User: My target is a DUF5753 domain-containing protein from Burkholderia, possibly one domain of it. How does the starting antibody Fv sit on it?

Target: MNSSRQEGARVMRNQLIERSANLISGNNSDALGVALREFFPGLKHAFVINWIPDQSEDIYWVLVDPTSIAQIEIARGEDAKFYLPKLQMVELASYQNKRHSRDVREKLAMALELIKSLP

Starting design: VH: EVQLVESGAEVKKPGSSVKVSCKASGDTSKYYTISWVRQAPGQGLEWMGGILVRFGAANYAQKFQGRVTITADESTSTAYMELSSLRSEDTAVYYCARDDLNTDKPIGMYAEMDVWGQGTTVTVSS VL: QSALTQPASVSGSLGQSVTISCTGSSSDFGRRLYVSWYQQHPGKAPNLMIYDTDRPSGVSNRFSGSKSGNTASLTISGLQAEDEADYYCSSVTRKRRLVFGGGTKLTVL

Modelled complex:
């Protein structure tokens, strides 16, 4: 593995850790963080492994324990005033059986390593 | 098919506590909530709180905050509701009810209580 | 007082249609209300009849849900004797707390 790949992996690892910390203990202006803290009081880790932005909503896939992914849909713009976030729980095995981009697969592998190693 | 079975009826004195159990059996999904809903004689339904069983994360109605404790044991598929400092107005039937989170829902947790326990009568008298 | 308002009672004759309303405030629920509807016969646990505007498998197509603004409605067509029961709406507030309406007693004449 060359030094460019090692640097890319280190940046991805740091971004996952920083985003998770912000989502768990962050301010109330982050709609995803608010939803996660309301759905999962006392959540220790929240690793965002995929995000699909759209005109009407944002869809996030978040690793919340070693075998569980929360799929969270958050309305955008004016609709955010009227629609509550949606939650669907996805088993890790079911998620892994689907086709994913290289970036998503690498993030998931890293997030799984982190969730097992962090307190 | 999922069934919820609650513990038996209770007669309690004012000032004491009651703990009701709710065991889920059958083909339970991995992700579900158990809510506790009570109904006093001749009165309507009143949500007390609920818990996301796998994660142990409980939410409480404001009226019961501080008096109710909801817990779960995922290994036995059992949820518990403990109500303290009982008063005569706590005399009611106490139901547990399930919401399955493996389905796409427009509102999220607790919104679709599709399986209910048989109810536990709690009578508070001196 | 519940945050969801239902009429205390409604009545209809066999074969008619009735509608039960459920109204929530915008401060608790926003501008659009999402409700579930439950039927309860005396001495029995409630049964889920409608969630939002959808009908669970096994529930008669005589039952339908609709909504407009902060009001949801349950409509029962072709009233039958067994429809005589109490009906509750429920919804989740902005703070993830479930509330029930006060309930509506349906009498079939």
């Amino acid at each position: 593995m060359n030094s460019s790949r090692q640097e890319g992996a280190r940046v991805m690892r740091n971004q996952l850790i920083e985003r998770s910390a912000n989502l768990i203990s962050g301010n109330n202006s982050d709609a995803l963080g608010v939803a996660l803290r309301e759905f999962f009081p006392g959540l220790k880790h929240a690793f965002v492994i995929n995000w699909i932005p759209d005109q009407s909503e944002d869809i996030y896939w978040v690793l919340v324990d070693p075998t569980s992914i929360a799929q969270i849909e958050i309305a955008r713009g004016e609709d955010a005033k009227f629609y509550l976030p949606k939650l669907q729980m996805v088993e890790l095995a079911s998620y892994q059986n689907k086709r994913h981009s290289r970036d998503v697969r690498e993030k998931l592998a890293m997030a799984l390593e982190l969730i097992k190693s962090l307190p | 098919e999922v069934q919820l079975v609650e513990s038996g009826a209770e007669v309690k004195k004012p000032g004491s506590s009651v703990k009701v159990s709710c065991k889920a059996s059958g083909d339970t999904s991995k992700y579900y909530t158990i809510s506790w809903v009570r109904q006093a004689p001749g009165q309507g339904l009143e949500w007390m709180g609920g818990i996301l069983v796998r994660f142990g994360a409980a939410n409480y109605a404001q009226k019961f905050q501080g008096r109710v404790t909801i817990t779960a044991d995922e290994s036995t598929s059992t949820a518990y509701m403990e109500l303290s400092s009982l008063r005569s107005e706590d005399t009611a039937v106490y139901y547990c009810a399930r919401d399955d989170l493996n389905t796409d829902k427009p509102i999220g947790m607790y919104a679709e209580m599709d399986v209910w326990g048989q109810g536990t009568t709690v009578t508070v008298s001196s | 007082q519940s945050a969801l308002t239902q009429p205390a009672s409604v009545s209809g004759s066999l074969g008619q249609s009735v509608t039960i309303s459920c109204t929530g405030s915008s401060s608790d629920f926003g501008r659009r209300l999402y409700v579930s509807w439950y039927q309860q016969h005396p001495g029995k646990a409630p049964n889920l009849m409608i969630y939002d505007t959808d009908r669970p498998s096994g529930v008669s197509n005589r039952f339908s849900g609709s909504k407009s603004g902060n009001t949801a409605s349950l409509t029962i067509s072709g009233l039958q004797a067994e429809d005589e029961a109490d009906y509750y709406c429920s919804s989740v507030t902005r703070k993830r707390r479930l509330v029930f309406g006060g309930g509506t007693k349906l009498t079939v004449l």

Expert: The structures and binding effects here are model predictions, so experiments could show something different. Numbering is sequential along each chain.

Heavy-chain F55 rests against target F40, V64, D65 and M89, while heavy-chain L101 pairs its backbone with the strand carrying M89. The light-chain loops meet target E38, F39 and the stretch from K81 to Y83.

User: What happens with heavy-chain R to G at position 54 and N to D at position 102?

Expert: Predicted binding is much weaker. In CDR-H2, R54 forms a salt bridge with target D65 and hydrogen bonds with T67 and S68, which glycine has no side chain to make. In CDR-H3, N102 only grazes target Q88 and M89. This design cannot be placed reliably on the target, so neither substitution can be singled out.

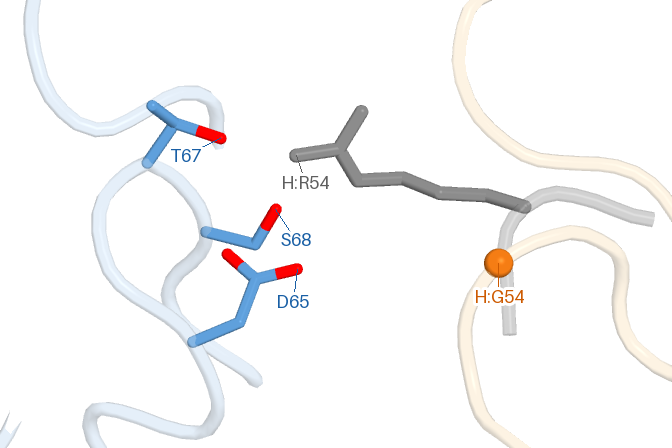
Heavy-chain R to G at position 54, with the old side chain gray, the new residue orange, and target D65, T67 and S68 blue. The close-ups each come from a single predicted structure, whose polar contacts are dashed; the text goes by what most predictions agree on, which may be fewer bonds.

User: And light-chain R to V at position 96?

Expert: This is expected to enhance affinity greatly. Valine in CDR-L3 gives up arginine's salt bridge with target E38 but still lies against E38 and F39, and heavy-chain N59 gains a hydrogen bond to the E38 backbone. A compact nonpolar side chain may let this helix settle closer. This design becomes the parent sequence.

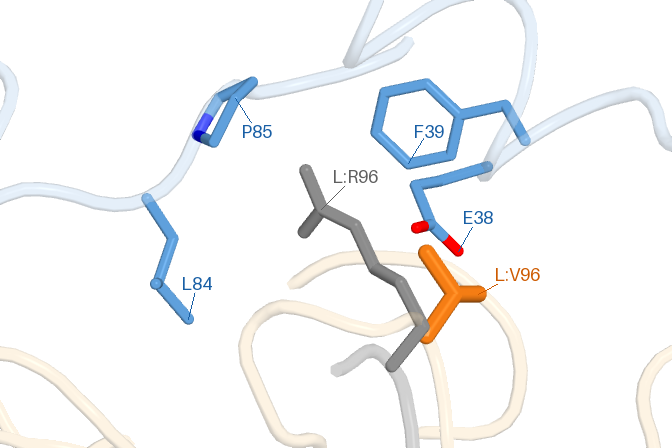
Light-chain R to V at position 96, with target E38, F39, L84 and P85.

User: What about heavy-chain R to Q at position 54 with M to W at position 109?

Expert: The pair is predicted to be harmful, so the parent sequence stays. Glutamine loses arginine's polar bonds and finds no lasting partner. Tryptophan extends methionine's contact with target F39 to F40 and L87. Either the lost bonds or the added bulk could be responsible.

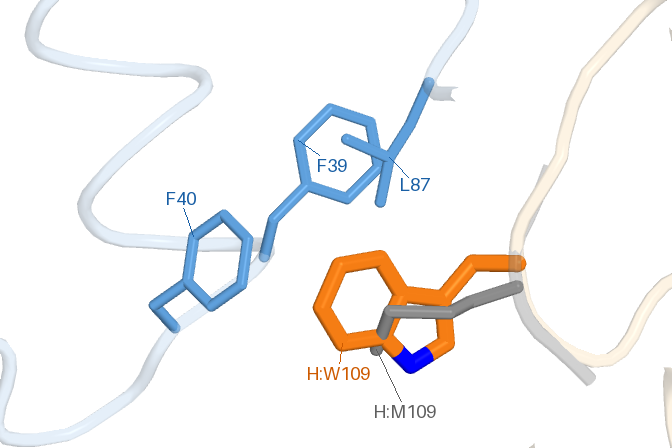
Heavy-chain M to W at position 109, with target F39, F40 and L87.

User: How do heavy-chain Y to V at position 31 and light-chain R to L at position 94 fare?

Expert: They are expected to hurt and are not kept. Y31 hydrogen-bonds to target S68 and lies across M89, V90 and E91, whereas valine reaches only M89. Heavy-chain K30 and F55 also lose contacts. Leucine touches target Y83 and L84 but lacks arginine's hydrogen bonds to the A80 and K81 backbone. A new salt bridge from light-chain R31 to target D79 apparently cannot compensate.

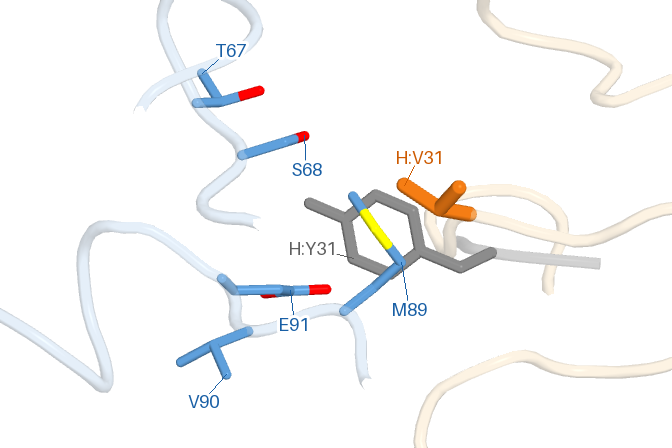
Heavy-chain Y to V at position 31, with target S68, M89, V90 and E91.

User: What does heavy-chain R to F at position 54 do?

Expert: It is predicted to be harmless but no improvement, so R54 stays. The ring rests against target D65, with the salt bridge and hydrogen bonds gone. Those bonds therefore seem dispensable, at least when a large side chain supplies packing instead.

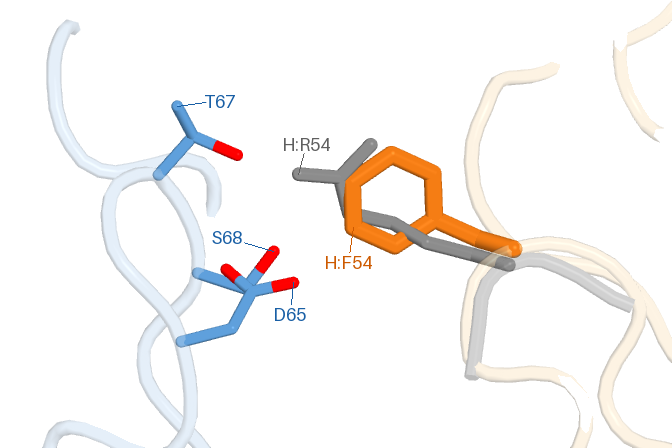
Heavy-chain R to F at position 54, with target D65, T67 and S68.

User: And heavy-chain A to I at position 58 with light-chain R to K at position 94?

Expert: This design is expected to be a weaker binder and is set aside. Either residue at position 58 only brushes target P41. Lysine keeps the charge and the contact with target L84 but loses the backbone bonds to A80 and K81. That may outweigh new contacts from heavy-chain F55 to target S68 and light-chain K95 to target E38, though the isoleucine could also matter.

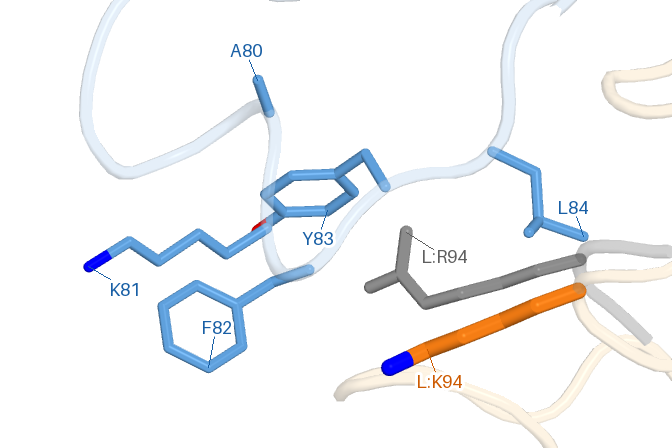
Light-chain R to K at position 94, with target A80 through L84.

User: What about heavy-chain G to L at position 108 and light-chain R to H at position 31?

Expert: Predicted binding is stronger, and both enter the parent sequence. Where glycine has no stable contact, leucine meets target L84 and K86, plausibly burying nonpolar surface. Histidine preserves arginine's packing and backbone hydrogen bond with target F82, and light-chain R32 gains a hydrogen bond to target Y83. Neither substitution is tested alone.

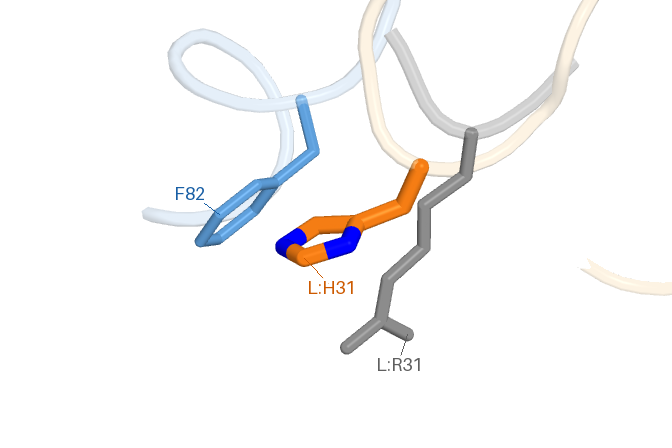
Light-chain R to H at position 31, with target F82.

User: Does heavy-chain L to P at position 108 change anything?

Expert: Predicted binding is about the same, and leucine stays. Proline also sits against target L84 and K86, suggesting that different nonpolar shapes can cover this patch.

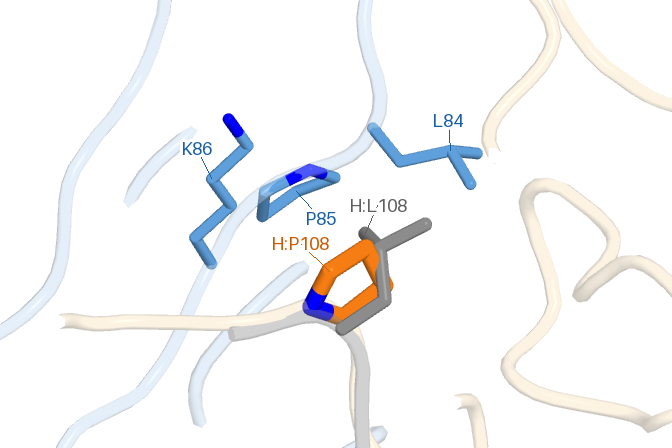
Heavy-chain L to P at position 108, with target L84, P85 and K86.

User: How about light-chain G to A at position 30 and H to R at position 31?

Expert: Together they are predicted to be helpful, giving a new parent sequence. Glycine scarcely reaches target F82, whereas alanine nestles against F82, Y83 and L84. The restored arginine touches target K81 and F82, and its backbone hydrogen bond shifts to K81. Light-chain R32 trades its bond to target Y83 for contact with F82. Closer CDR-L1 packing may offset having arginine near the positive K81.

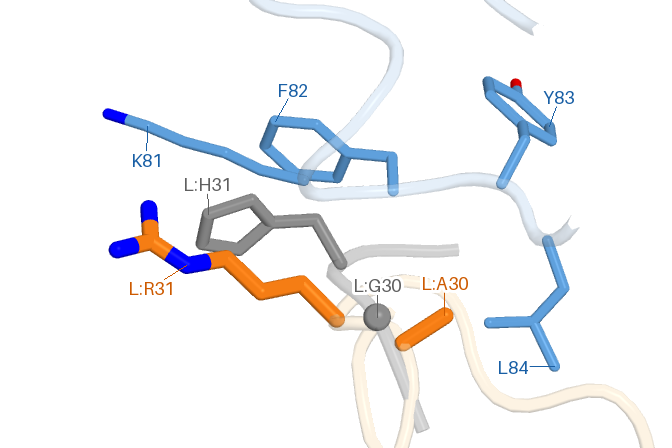
Light-chain G to A at position 30 and H to R at position 31, with target K81 through L84.

User: And light-chain A to S at position 30 with R to Y at position 31?

Expert: Little change in affinity is expected, so neither is kept. Serine loses most of alanine's packing. Tyrosine drops the backbone bond to target K81, but covers F82 and L84 and removes the close pair of positive charges. These effects may cancel.

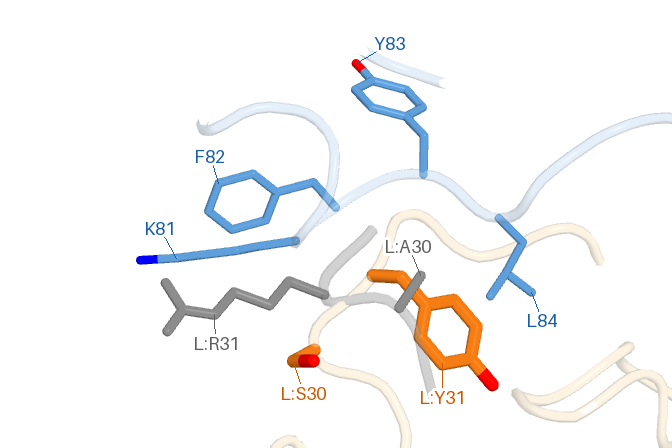
Light-chain A to S at position 30 and R to Y at position 31, with target K81 through L84.

User: What comes of heavy-chain K to L at position 30 and L to F at position 52?

Expert: The pair is predicted to be harmless, without displacing the parent sequence. Leucine keeps lysine's contact with target E91 but cannot hydrogen-bond to T67. Phenylalanine still meets target F40 and adds M89, while heavy-chain L101 loses its packing there. Contacts seem to be redistributed with no net gain.

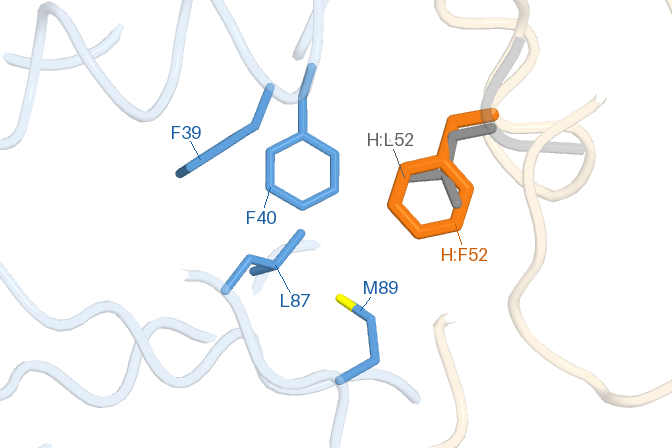
Heavy-chain L to F at position 52, with target F39, F40, L87 and M89.

User: What about heavy-chain K to S at position 105 and light-chain K to E at position 95?

Expert: Predicted binding hardly moves, and both lysines stay. Before and after, position 105 only skims target Q88, and position 95 target E38. Such marginal contact may explain why even a charge reversal is tolerated.

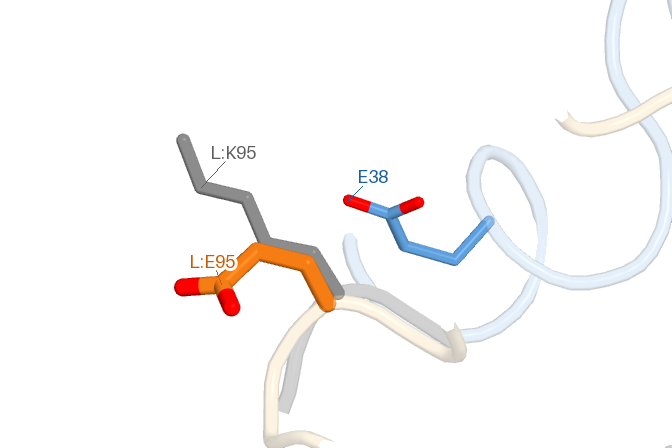
Light-chain K to E at position 95, with target E38.

User: And light-chain A to R at position 30?

Expert: It is expected to neither help nor hurt, so alanine remains. Arginine adds target K81 to alanine's contacts, but light-chain R31 loses its packing there and light-chain R94 loses its bonds to the target backbone. The longer side chain appears to gain at its neighbours' expense.

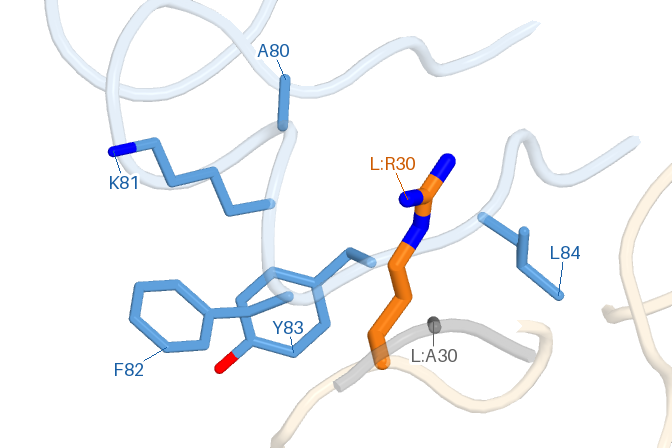
Light-chain A to R at position 30, with target A80 through L84.

User: How do heavy-chain A to L at position 57 and L to D at position 108 fare?

Expert: They are expected to reduce affinity sharply and are not kept. L57 adds target P41 to alanine's contact with F40. D108 forms a salt bridge with target K86 but loses leucine's contact with L84. Removing water from a charged group beside that nonpolar patch may cost more than the bridge returns, although crowding at position 57 is also possible.

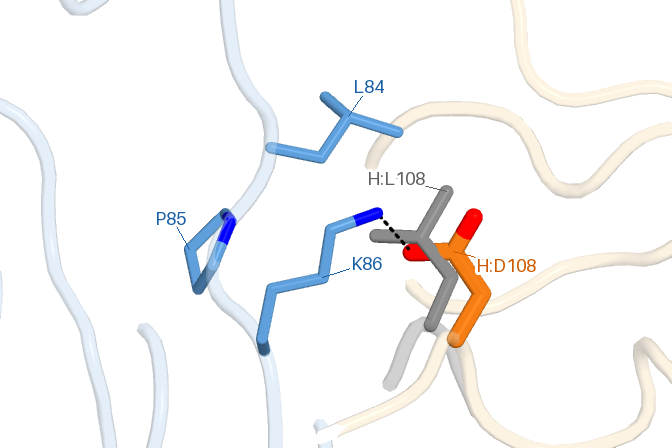
Heavy-chain L to D at position 108, with target L84, P85 and K86.

User: Which design comes out best overall?

Expert: The one combining light-chain R to V at position 96, light-chain G to A at position 30 and heavy-chain G to L at position 108. It is expected to be a much stronger binder than the starting design.

Its sequence: VH: EVQLVESGAEVKKPGSSVKVSCKASGDTSKYYTISWVRQAPGQGLEWMGGILVRFGAANYAQKFQGRVTITADESTSTAYMELSSLRSEDTAVYYCARDDLNTDKPILMYAEMDVWGQGTTVTVSS VL: QSALTQPASVSGSLGQSVTISCTGSSSDFARRLYVSWYQQHPGKAPNLMIYDTDRPSGVSNRFSGSKSGNTASLTISGLQAEDEADYYCSSVTRKVRLVFGGGTKLTVL

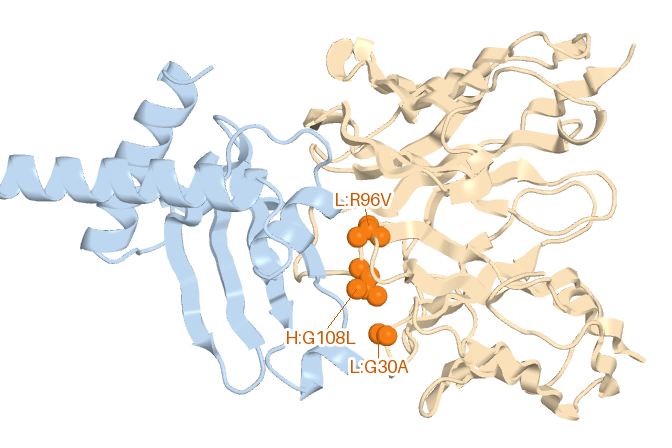
The whole final complex, with the target pale blue, the binder pale orange and side chains that differ from the start as orange spheres.

User: What does this target want from a binder?

Expert: The predictions favor nonpolar packing around a set of hydrogen bonds. Heavy-chain F55 and M109 cover target F40 and F39, while the backbones of heavy-chain L101 and I107 pair with target M89 and L87.

The clearest preference is for compact valine over arginine at light-chain position 96. Paired substitutions suggest a nonpolar residue at heavy-chain position 108, where leucine and proline do equally well, and alanine over glycine at light-chain position 30. With the same caution, they favor keeping heavy-chain Y31 and light-chain R94, which both pack and hydrogen-bond. Heavy-chain position 54 accepts arginine or phenylalanine.

The predictions argue against the combinations carrying glycine or glutamine at heavy-chain position 54 or aspartate at heavy-chain position 108, and against giving up nonpolar packing for the sake of a salt bridge.